Fitting a nanobody to an acidic helical surface

How do you bind a surface where glutamates sit right beside exposed phenylalanines? The rings offer hydrophobic contact, but covering them risks stripping water from carboxylates, which then need polar partners. That is the problem on this helical face of the cyclic-phosphate processing Receiver domain-containing protein from Desulfurobacterium. Nothing here was measured; all structures and binding effects are computed predictions.

Target sequence: MKLFLDDIHFPPKGFKLIRTVNQLKDFVKKYEDKIEILDLDYDMGMNSVDGGNGIDFLKWLEEAVFTGKLKLNKNLRIVCHSSNTEKRMEMEEIAAGIIAFLRSQK

Starting nanobody: QVQLVESGGGLVQAGDSLRLSCAASGRFFSNYAMGWFRQALGKEREFVAVISGSAGSTYYTDSVKGRFTISRDNAKNTVYLQMNSLKPEDTAVYYCARTYSTLNLLYTPERYYQYWGQGTQVTVSS

Predicted starting complex, target first:
């Protein structure tokens, strides 16, 4: 399944739209290794009251993966879509660490 | 995307000091823990020291406690290993490494480290 986190924009074809970070956490906990793609915005606008912005999701995911609370697909892709270049680059670095760690596991 | 380059190795006498440096490329250096590992000829690579990103917390393997000091300069994207009272048993290739995650955990197993330098040789003669 392919998940798209954005507060206002519509996803590409085949993606499920998620409007808050806390809702995305709930989906990830429920579906775990069945998630194929996470496509993340940074700025959640007014929806940030429900779990923060896209970077807050990635920090949560990082903790959950590195503490063994979640079993994610080794082929998971994380894509970041944001016009905020600095936050997009920070999110991309966090995401790259998660993906590289998942692929390094036996 | 991240490159790590160690320097400062060399040949020294037992009891001497050396300071190793590790220059890191890229952004967000201060978000990540940095470690030093070493590998003697014919041995497995072993943990030496780790320093957290912003908090500066440290942890050392028992054989180097009191002799080695890990430090960092986040403005220069550099981590250091000050090695005092060197012994022949400290002879190894020394590697710096950066963690996968931004968690402020002092990881000792090498499987938690994403990027590795090419290493610098330290040789301590008696």
């Amino acid at each position: 399944m392919k998940l798209f986190l954005d507060d206002i924009h519509f996803p590409p074809k085949g993606f499920k739209l998620i409007r808050t970070v806390n809702q995305l956490k709930d989906f990830v906990k429920k579906y775990e290794d069945k998630i194929e793609i996470l496509d993340l915005d940074y700025d959640m606008g007014m929806n940030s009251v429900d779990g923060g912005n896209g970077i807050d999701f990635l920090k949560w995911l990082e903790e959950a993966v590195f503490t063994g609370k979640l079993k994610l697909n080794k082929n998971l892709r994380i894509v970041c879509h944001s016009s905020n270049t600095e936050k997009r680059m920070e999110m991309e670095e966090i995401a790259a660490g998660i993906i590289a760690f998942l692929r390094s596991q036996k | 995307q991240v490159q790590l380059v160690e320097s400062g190795g060399g040949l020294v006498q037992a009891g001497d000091s050396l300071r190793l440096s590790c220059a890191a490329s890229g952004r967000f250096f201060s978000n990540y823990a940095m470690g030093w590992f070493r590998q003697a000829l014919g041995k497995e690579r072993e943990f030496v020291a780790v320093i957290s990103g912003s908090a500066g917390s440290t942890y050392y393997t028992d054989s180097v406690k009191g002799r080695f000091t890990i430090s960092r300069d986040n403005a220069k994207n550099t981590v250091y290993l000050q090695m005092n009272s060197l012994k022949p048993e400290d002879t190894a290739v020394y590697y710096c490494a950066r963690t996968y995650s931004t968690l402020n955990l002092l990881y000792t197993p090498e499987r938690y480290y994403q990027y590795w330098g090419q290493g610098t040789q330290v040789t301590v003669s008696s």

Numbering runs sequentially along each chain, with no antibody scheme. In the nanobody's CDR1, R27 pairs with target E86, F28 lies across target M89, E90 and E93, and Y32 also meets E93. In CDR3, R98 pairs with target E93, T102 hydrogen-bonds to target E62, and Y100, S101, L103 and Y112 gather around target F66. Each variant is built on and compared with the parent sequence, meaning the best design so far, and its swaps are dropped unless I say they are kept.

With G53S/T102R/P109D, predicted binding goes down sharply. Only position 102 has steady target contacts. Arginine keeps the backbone hydrogen bond to target E62 but loses threonine's other contacts there, reaching instead to target I94 and a salt bridge with E90. Binder F28 loses target M89 and E90, while Y32 gains a hydrogen bond to target E93. The new interactions may not repay those they displace.

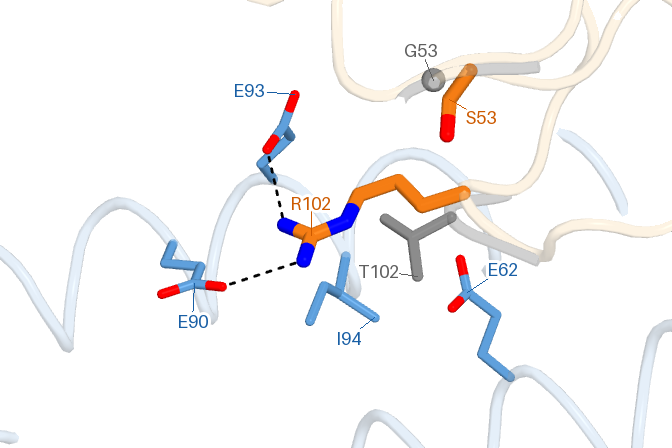
T102R and G53S with target E62, E90, E93 and I94, showing old side chains in gray, new ones in orange and target residues in blue. Only one of the repeated predictions is pictured each time, with dashes for its possible hydrogen bonds; the discussion ignores those that don't recur across predictions.

The Y32M/R111N/Y112L variant is predicted to associate far less readily than the parent sequence. It yields no reliable bound structure, so only the old contacts can guide us. Two rings go at once, one against target E93 and one against target F66 and F101, and either loss could matter.

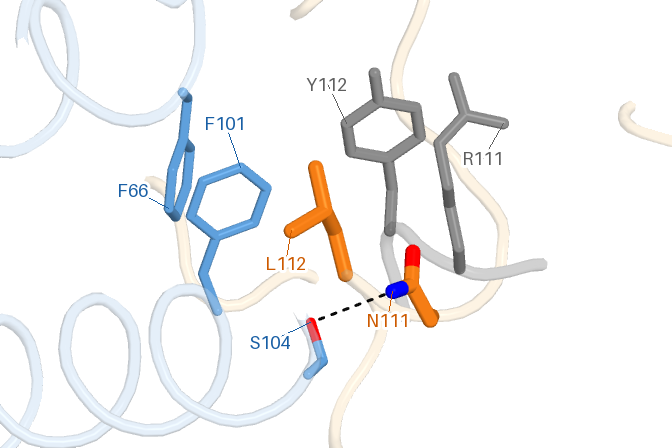
Y112L and R111N with target F66, F101 and S104.

The F28I/L103F/R111T swaps greatly reduce computed affinity, leaving the binding geometry uncertain. Isoleucine lacks the flat face F28 lays over target M89, E90 and E93, and phenylalanine may crowd the space L103 fills beside target E62, E63 and F66.

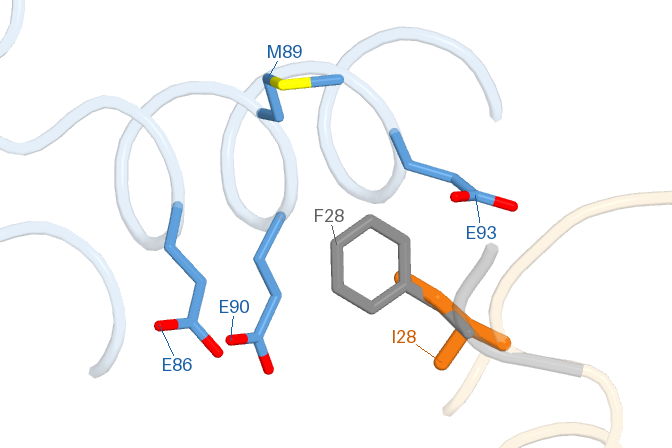
F28I with target E86, M89, E90 and E93.

Here's what Y32R does: it lowers predicted affinity steeply, and no convincing complex forms. Arginine looks like a natural partner for target E93, but binder R98 already pairs with that glutamate. The tyrosine's packing is probably worth more than a second positive charge.

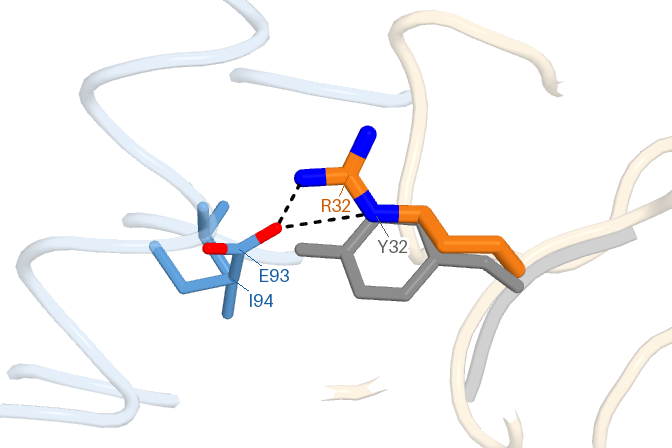
Y32R with target E93 and I94.

Introduced together, R27M/L103F leave modelled affinity badly compromised, with no dependable placement on the target. Methionine cannot form R27's salt bridge to target E86, and position 103 again carries extra bulk. Both L103F variants fare poorly, though neither isolates that swap.

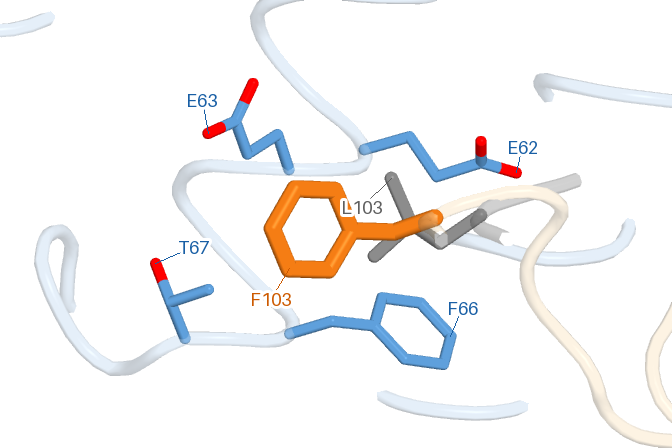
L103F with target E62, E63, F66 and T67.

With R98Y/Y100L/T102R, expected binding falls a long way, and the new contacts cannot be assigned. The swaps remove the charge facing target E93, the ring against target F66, A100 and F101, and the hydroxyl serving target E62. Any of these could be responsible.

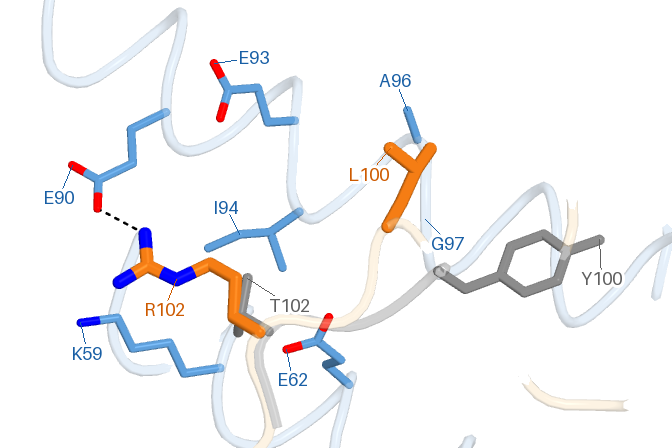
Y100L and T102R with target K59, E62, E90, E93, I94, A96 and G97.

The F28Y/S101P variant is modelled as associating much less readily, without a trustworthy orientation. Tyrosine keeps the ring at 28 but adds a hydroxyl that needs room. Proline restricts the backbone where S101 meets target E62 and F66, and might distort the neighbouring hydrogen bonds of binder T102.

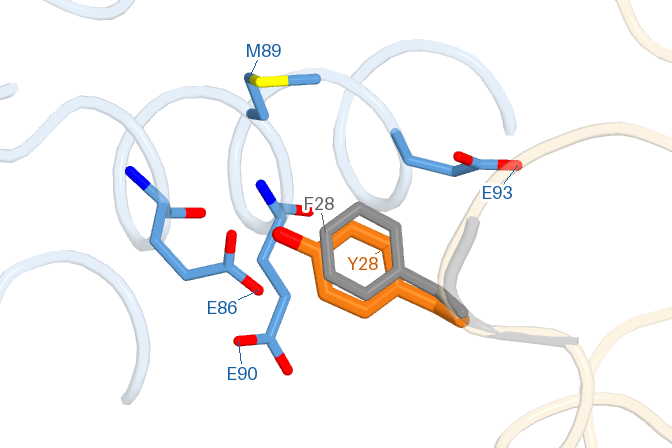
F28Y, laid onto the parent sequence's pose, with target E86, M89, E90 and E93.

The G53S/S101G/L105F swaps reduce predicted affinity. Glycine only grazes target E62 and F66, where serine sits snugly, and may also loosen the loop. F105 gains contact with target T67 and L103 adds a backbone hydrogen bond to target E62, apparently too little to compensate. S53 has no lasting contact.

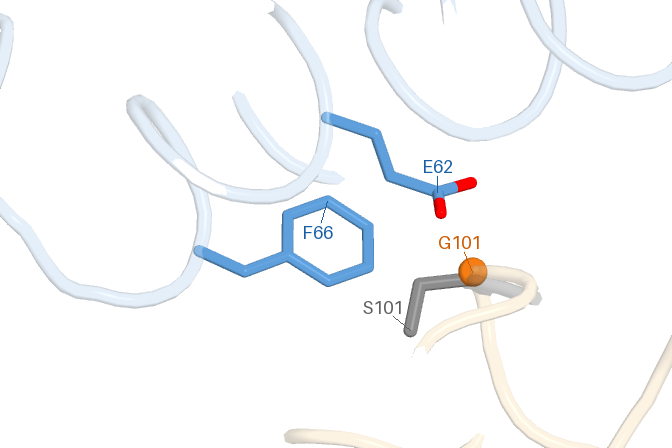
S101G with target E62 and F66.

Here's the effect of R27H/Y100S: computed affinity drops heavily, and the complex is unresolved. Histidine, shorter and mostly neutral, is a weak stand-in for arginine beside target E86. Serine is probably too small to span target F66, A100 and F101 as tyrosine does.

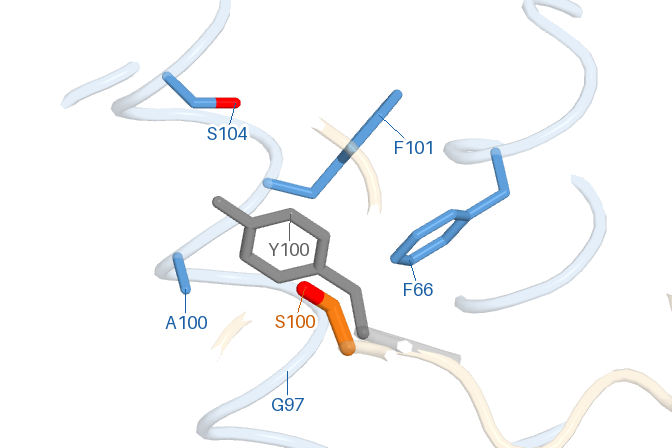
Y100S with target F66, G97, A100, F101 and S104.

Put into the binder, R27Y/F28V/Y32A give a severely compromised predicted affinity and no clear binding mode. CDR1 gives up its charge near target E86 and both rings around target E93. Valine and alanine likely leave much of that helix uncovered.

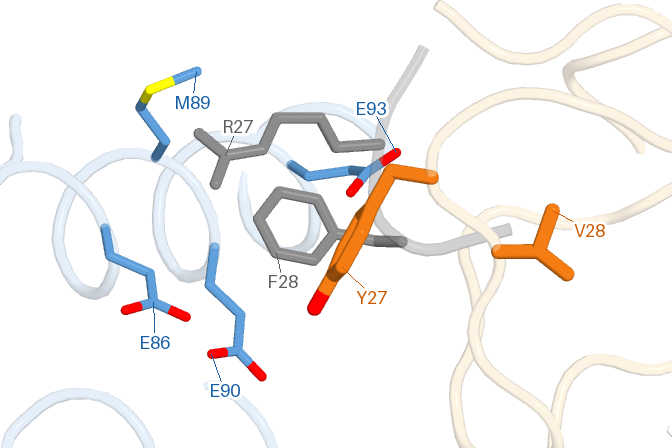
R27Y and F28V with target E86, M89, E90 and E93.

With G53S/Y107R, predicted binding goes up, and both swaps enter the parent sequence. Y107 merely brushes target F66, whereas arginine hydrogen-bonds to that residue's backbone. A long, flexible donor suits a carbonyl at the edge of a site. S53 still makes no steady contact, so R107 is the likelier contributor, although it is not tested alone.

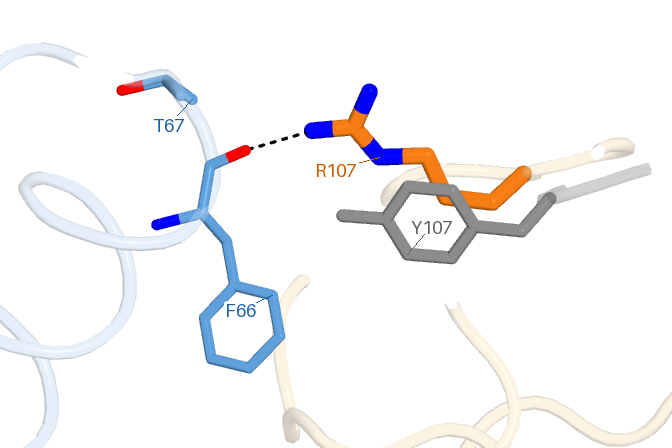
Y107R with target F66 and T67.

The S54D variant is expected to associate about as readily as the new parent sequence and is not kept. Neither side chain engages the target from this CDR2 position, which may be why the charge is tolerated. Binder Y112 recovers a contact with target F66 that has lapsed in the parent sequence, without evident benefit.

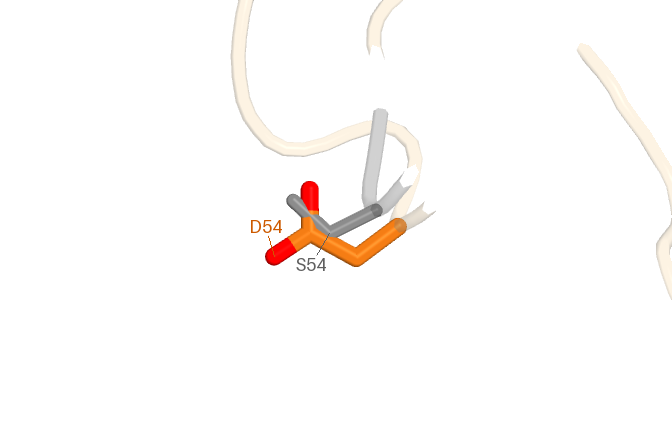
S54D, with no target residue near enough to draw.

The F28K/Y112L/Q114I swaps sharply reduce modelled affinity, and no credible docking remains. Lysine could complement target E90 and E93, but it replaces a broad ring with a thin chain. Leucine removes the aromatic contact with target F101. Q114 only skims the target, so I suspect the lost rings.

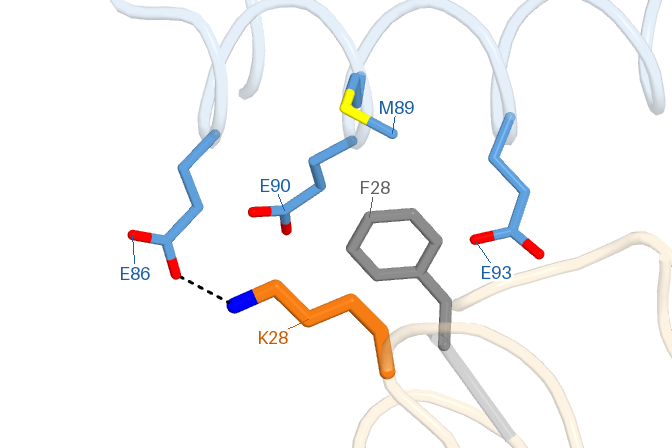
F28K with target E86, M89, E90 and E93.

Here's what T99E does: it raises predicted affinity, and it joins the parent sequence. Neither threonine nor glutamate holds a target contact here, so the contacts don't explain the gain. An effect on the shape of CDR3, between R98 and Y100, is one possibility.

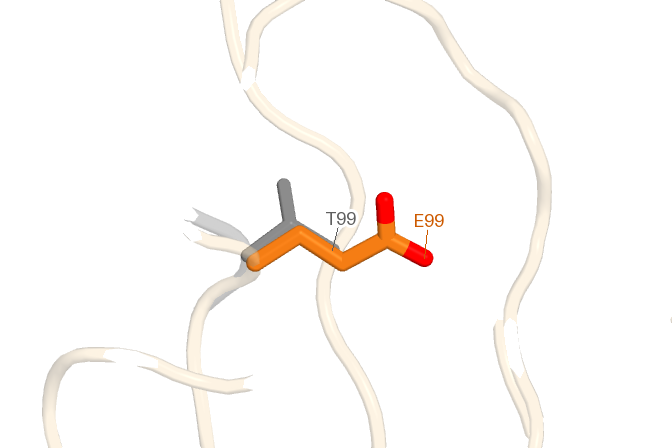
T99E, with no target residue close enough to show.

Introduced into that background, T102A/R111H/Y112S leave computed affinity far poorer and the bound arrangement undefined. Alanine cannot make threonine's side-chain hydrogen bond to target E62. The other swaps shorten both side chains near target F101, where losing the tyrosine probably matters more than losing R111's glancing contact.

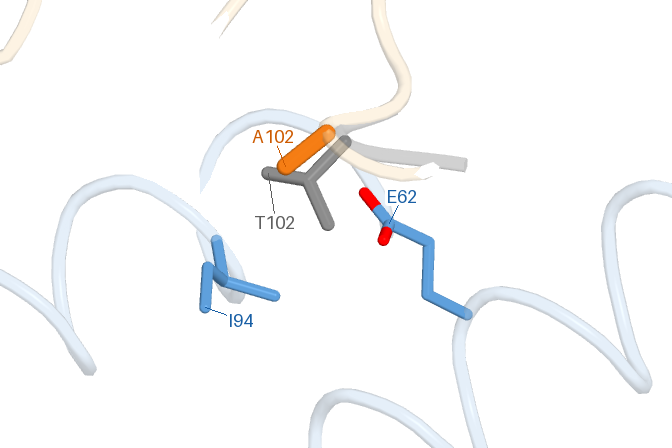
T102A with target E62 and I94.

With N104K/L105T/P109D, modelled binding goes up, and all three are carried forward. None of the new side chains steadily touches the target. L105's faint contact with target F66 and T67 disappears, while binder Y112 settles against F66 again. That alone is a thin explanation, since S54D restores the same contact without a gain. A more polar loop surface may help indirectly.

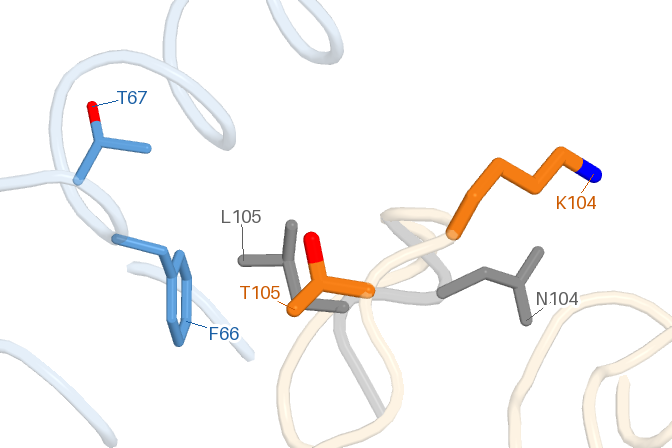
L105T and N104K with target F66 and T67.

The F28R/R111Y variant is predicted to associate far less readily than the parent sequence. R28 forms a salt bridge with target E93 but gives up target M89, and binder R98 loses its own bridge to E93. Two contacts acquired along the way also vanish: N31's hydrogen bond to target E90 and Y100's packing against target G97. Y111 does rest against target F101, but the new arginine seems to displace an existing network.

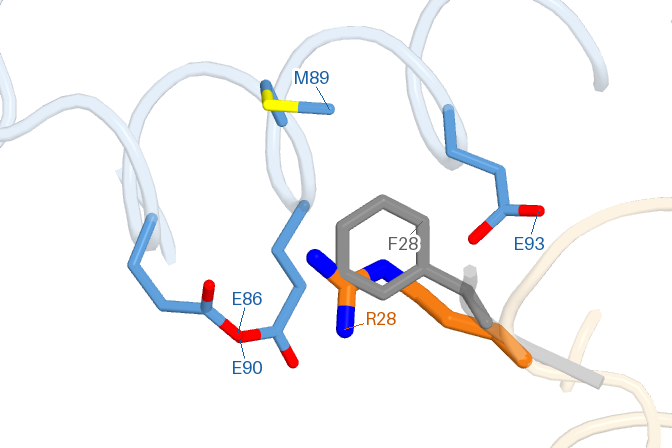
F28R with target E86, M89, E90 and E93.

The N31E/Y100I/T102I swaps reduce expected affinity by a wide margin, with no well-defined complex. Glutamate puts a negative charge where N31 hydrogen-bonds to target E90, inviting repulsion. The isoleucines remove the ring beside target F66 and F101 and the hydroxyl beside target E62, so all three swaps are suspect.

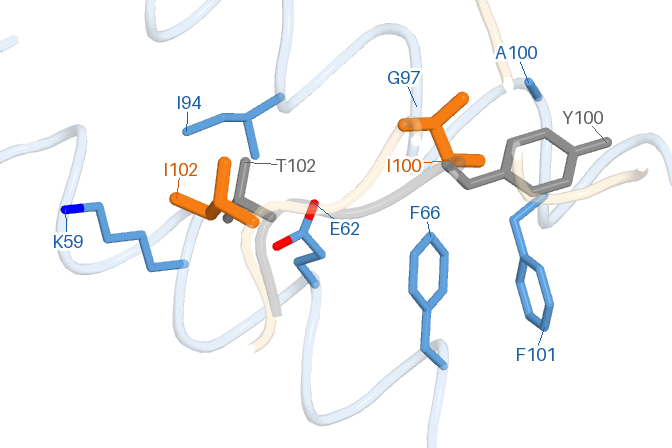
Y100I and T102I with target K59, E62, F66, I94, G97, A100 and F101.

Here's the effect of F28G/Y112N/Q114L: predicted affinity is much lower, and the nanobody cannot be placed reliably. Glycine offers no side chain to target M89, E90 and E93, and asparagine offers little to target F66 and F101. Leucine might suit target A100, but any benefit is hidden.

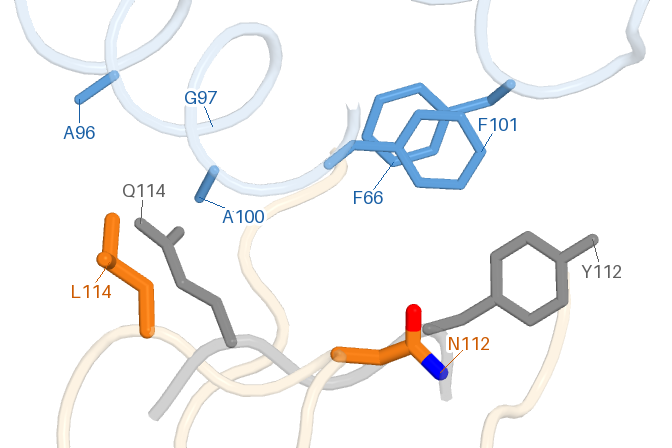
Q114L and Y112N with target F66, A96, G97, A100 and F101.

The best design overall carries G53S/T99E/N104K/L105T/Y107R/P109D and is predicted to bind far better than the starting nanobody, with a confidently modelled interface.

Final sequence: QVQLVESGGGLVQAGDSLRLSCAASGRFFSNYAMGWFRQALGKEREFVAVISSSAGSTYYTDSVKGRFTISRDNAKNTVYLQMNSLKPEDTAVYYCAREYSTLKTLRTDERYYQYWGQGTQVTVSS

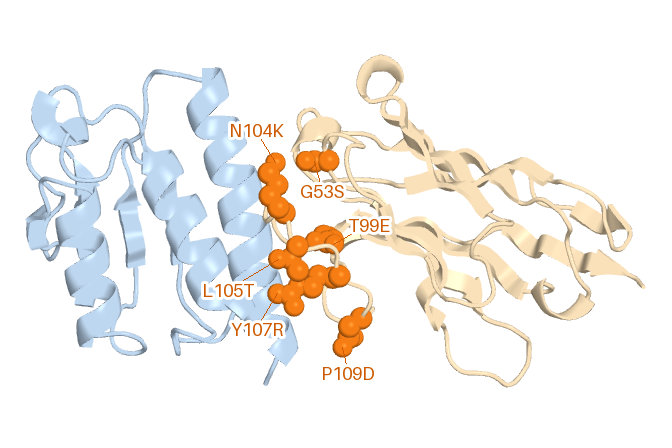
The whole final complex, with the target pale blue, the binder pale orange and side chains that differ from the start as orange spheres.

The predictions favor a binder that keeps its aromatic rings: F28 over target M89, E90 and E93, Y32 beside E93, and Y100 and Y112 against target F66 and F101. They also favor well-placed polar partners for the target's glutamates, namely binder R98 for E93, T102 for E62 and N31 for E90, with small S101 and aliphatic L103 fitting around target E62 and F66. Of these positions, only 32 is tested alone, so the rest are inferred from contacts and combined swaps. Binder R27 ends up against target M89 without its original salt bridge, suggesting that pairing is dispensable.

The predicted gains come with changes around this core: a long donor at 107 that reaches the target backbone, and polar or charged residues at CDR3 positions outside the interface. What to avoid is shrinking the contact rings or trading them for positive charges just because the target is acidic. Every variant with arginine or lysine at binder position 28, 32 or 102 is predicted to bind far worse, even when a new salt bridge forms.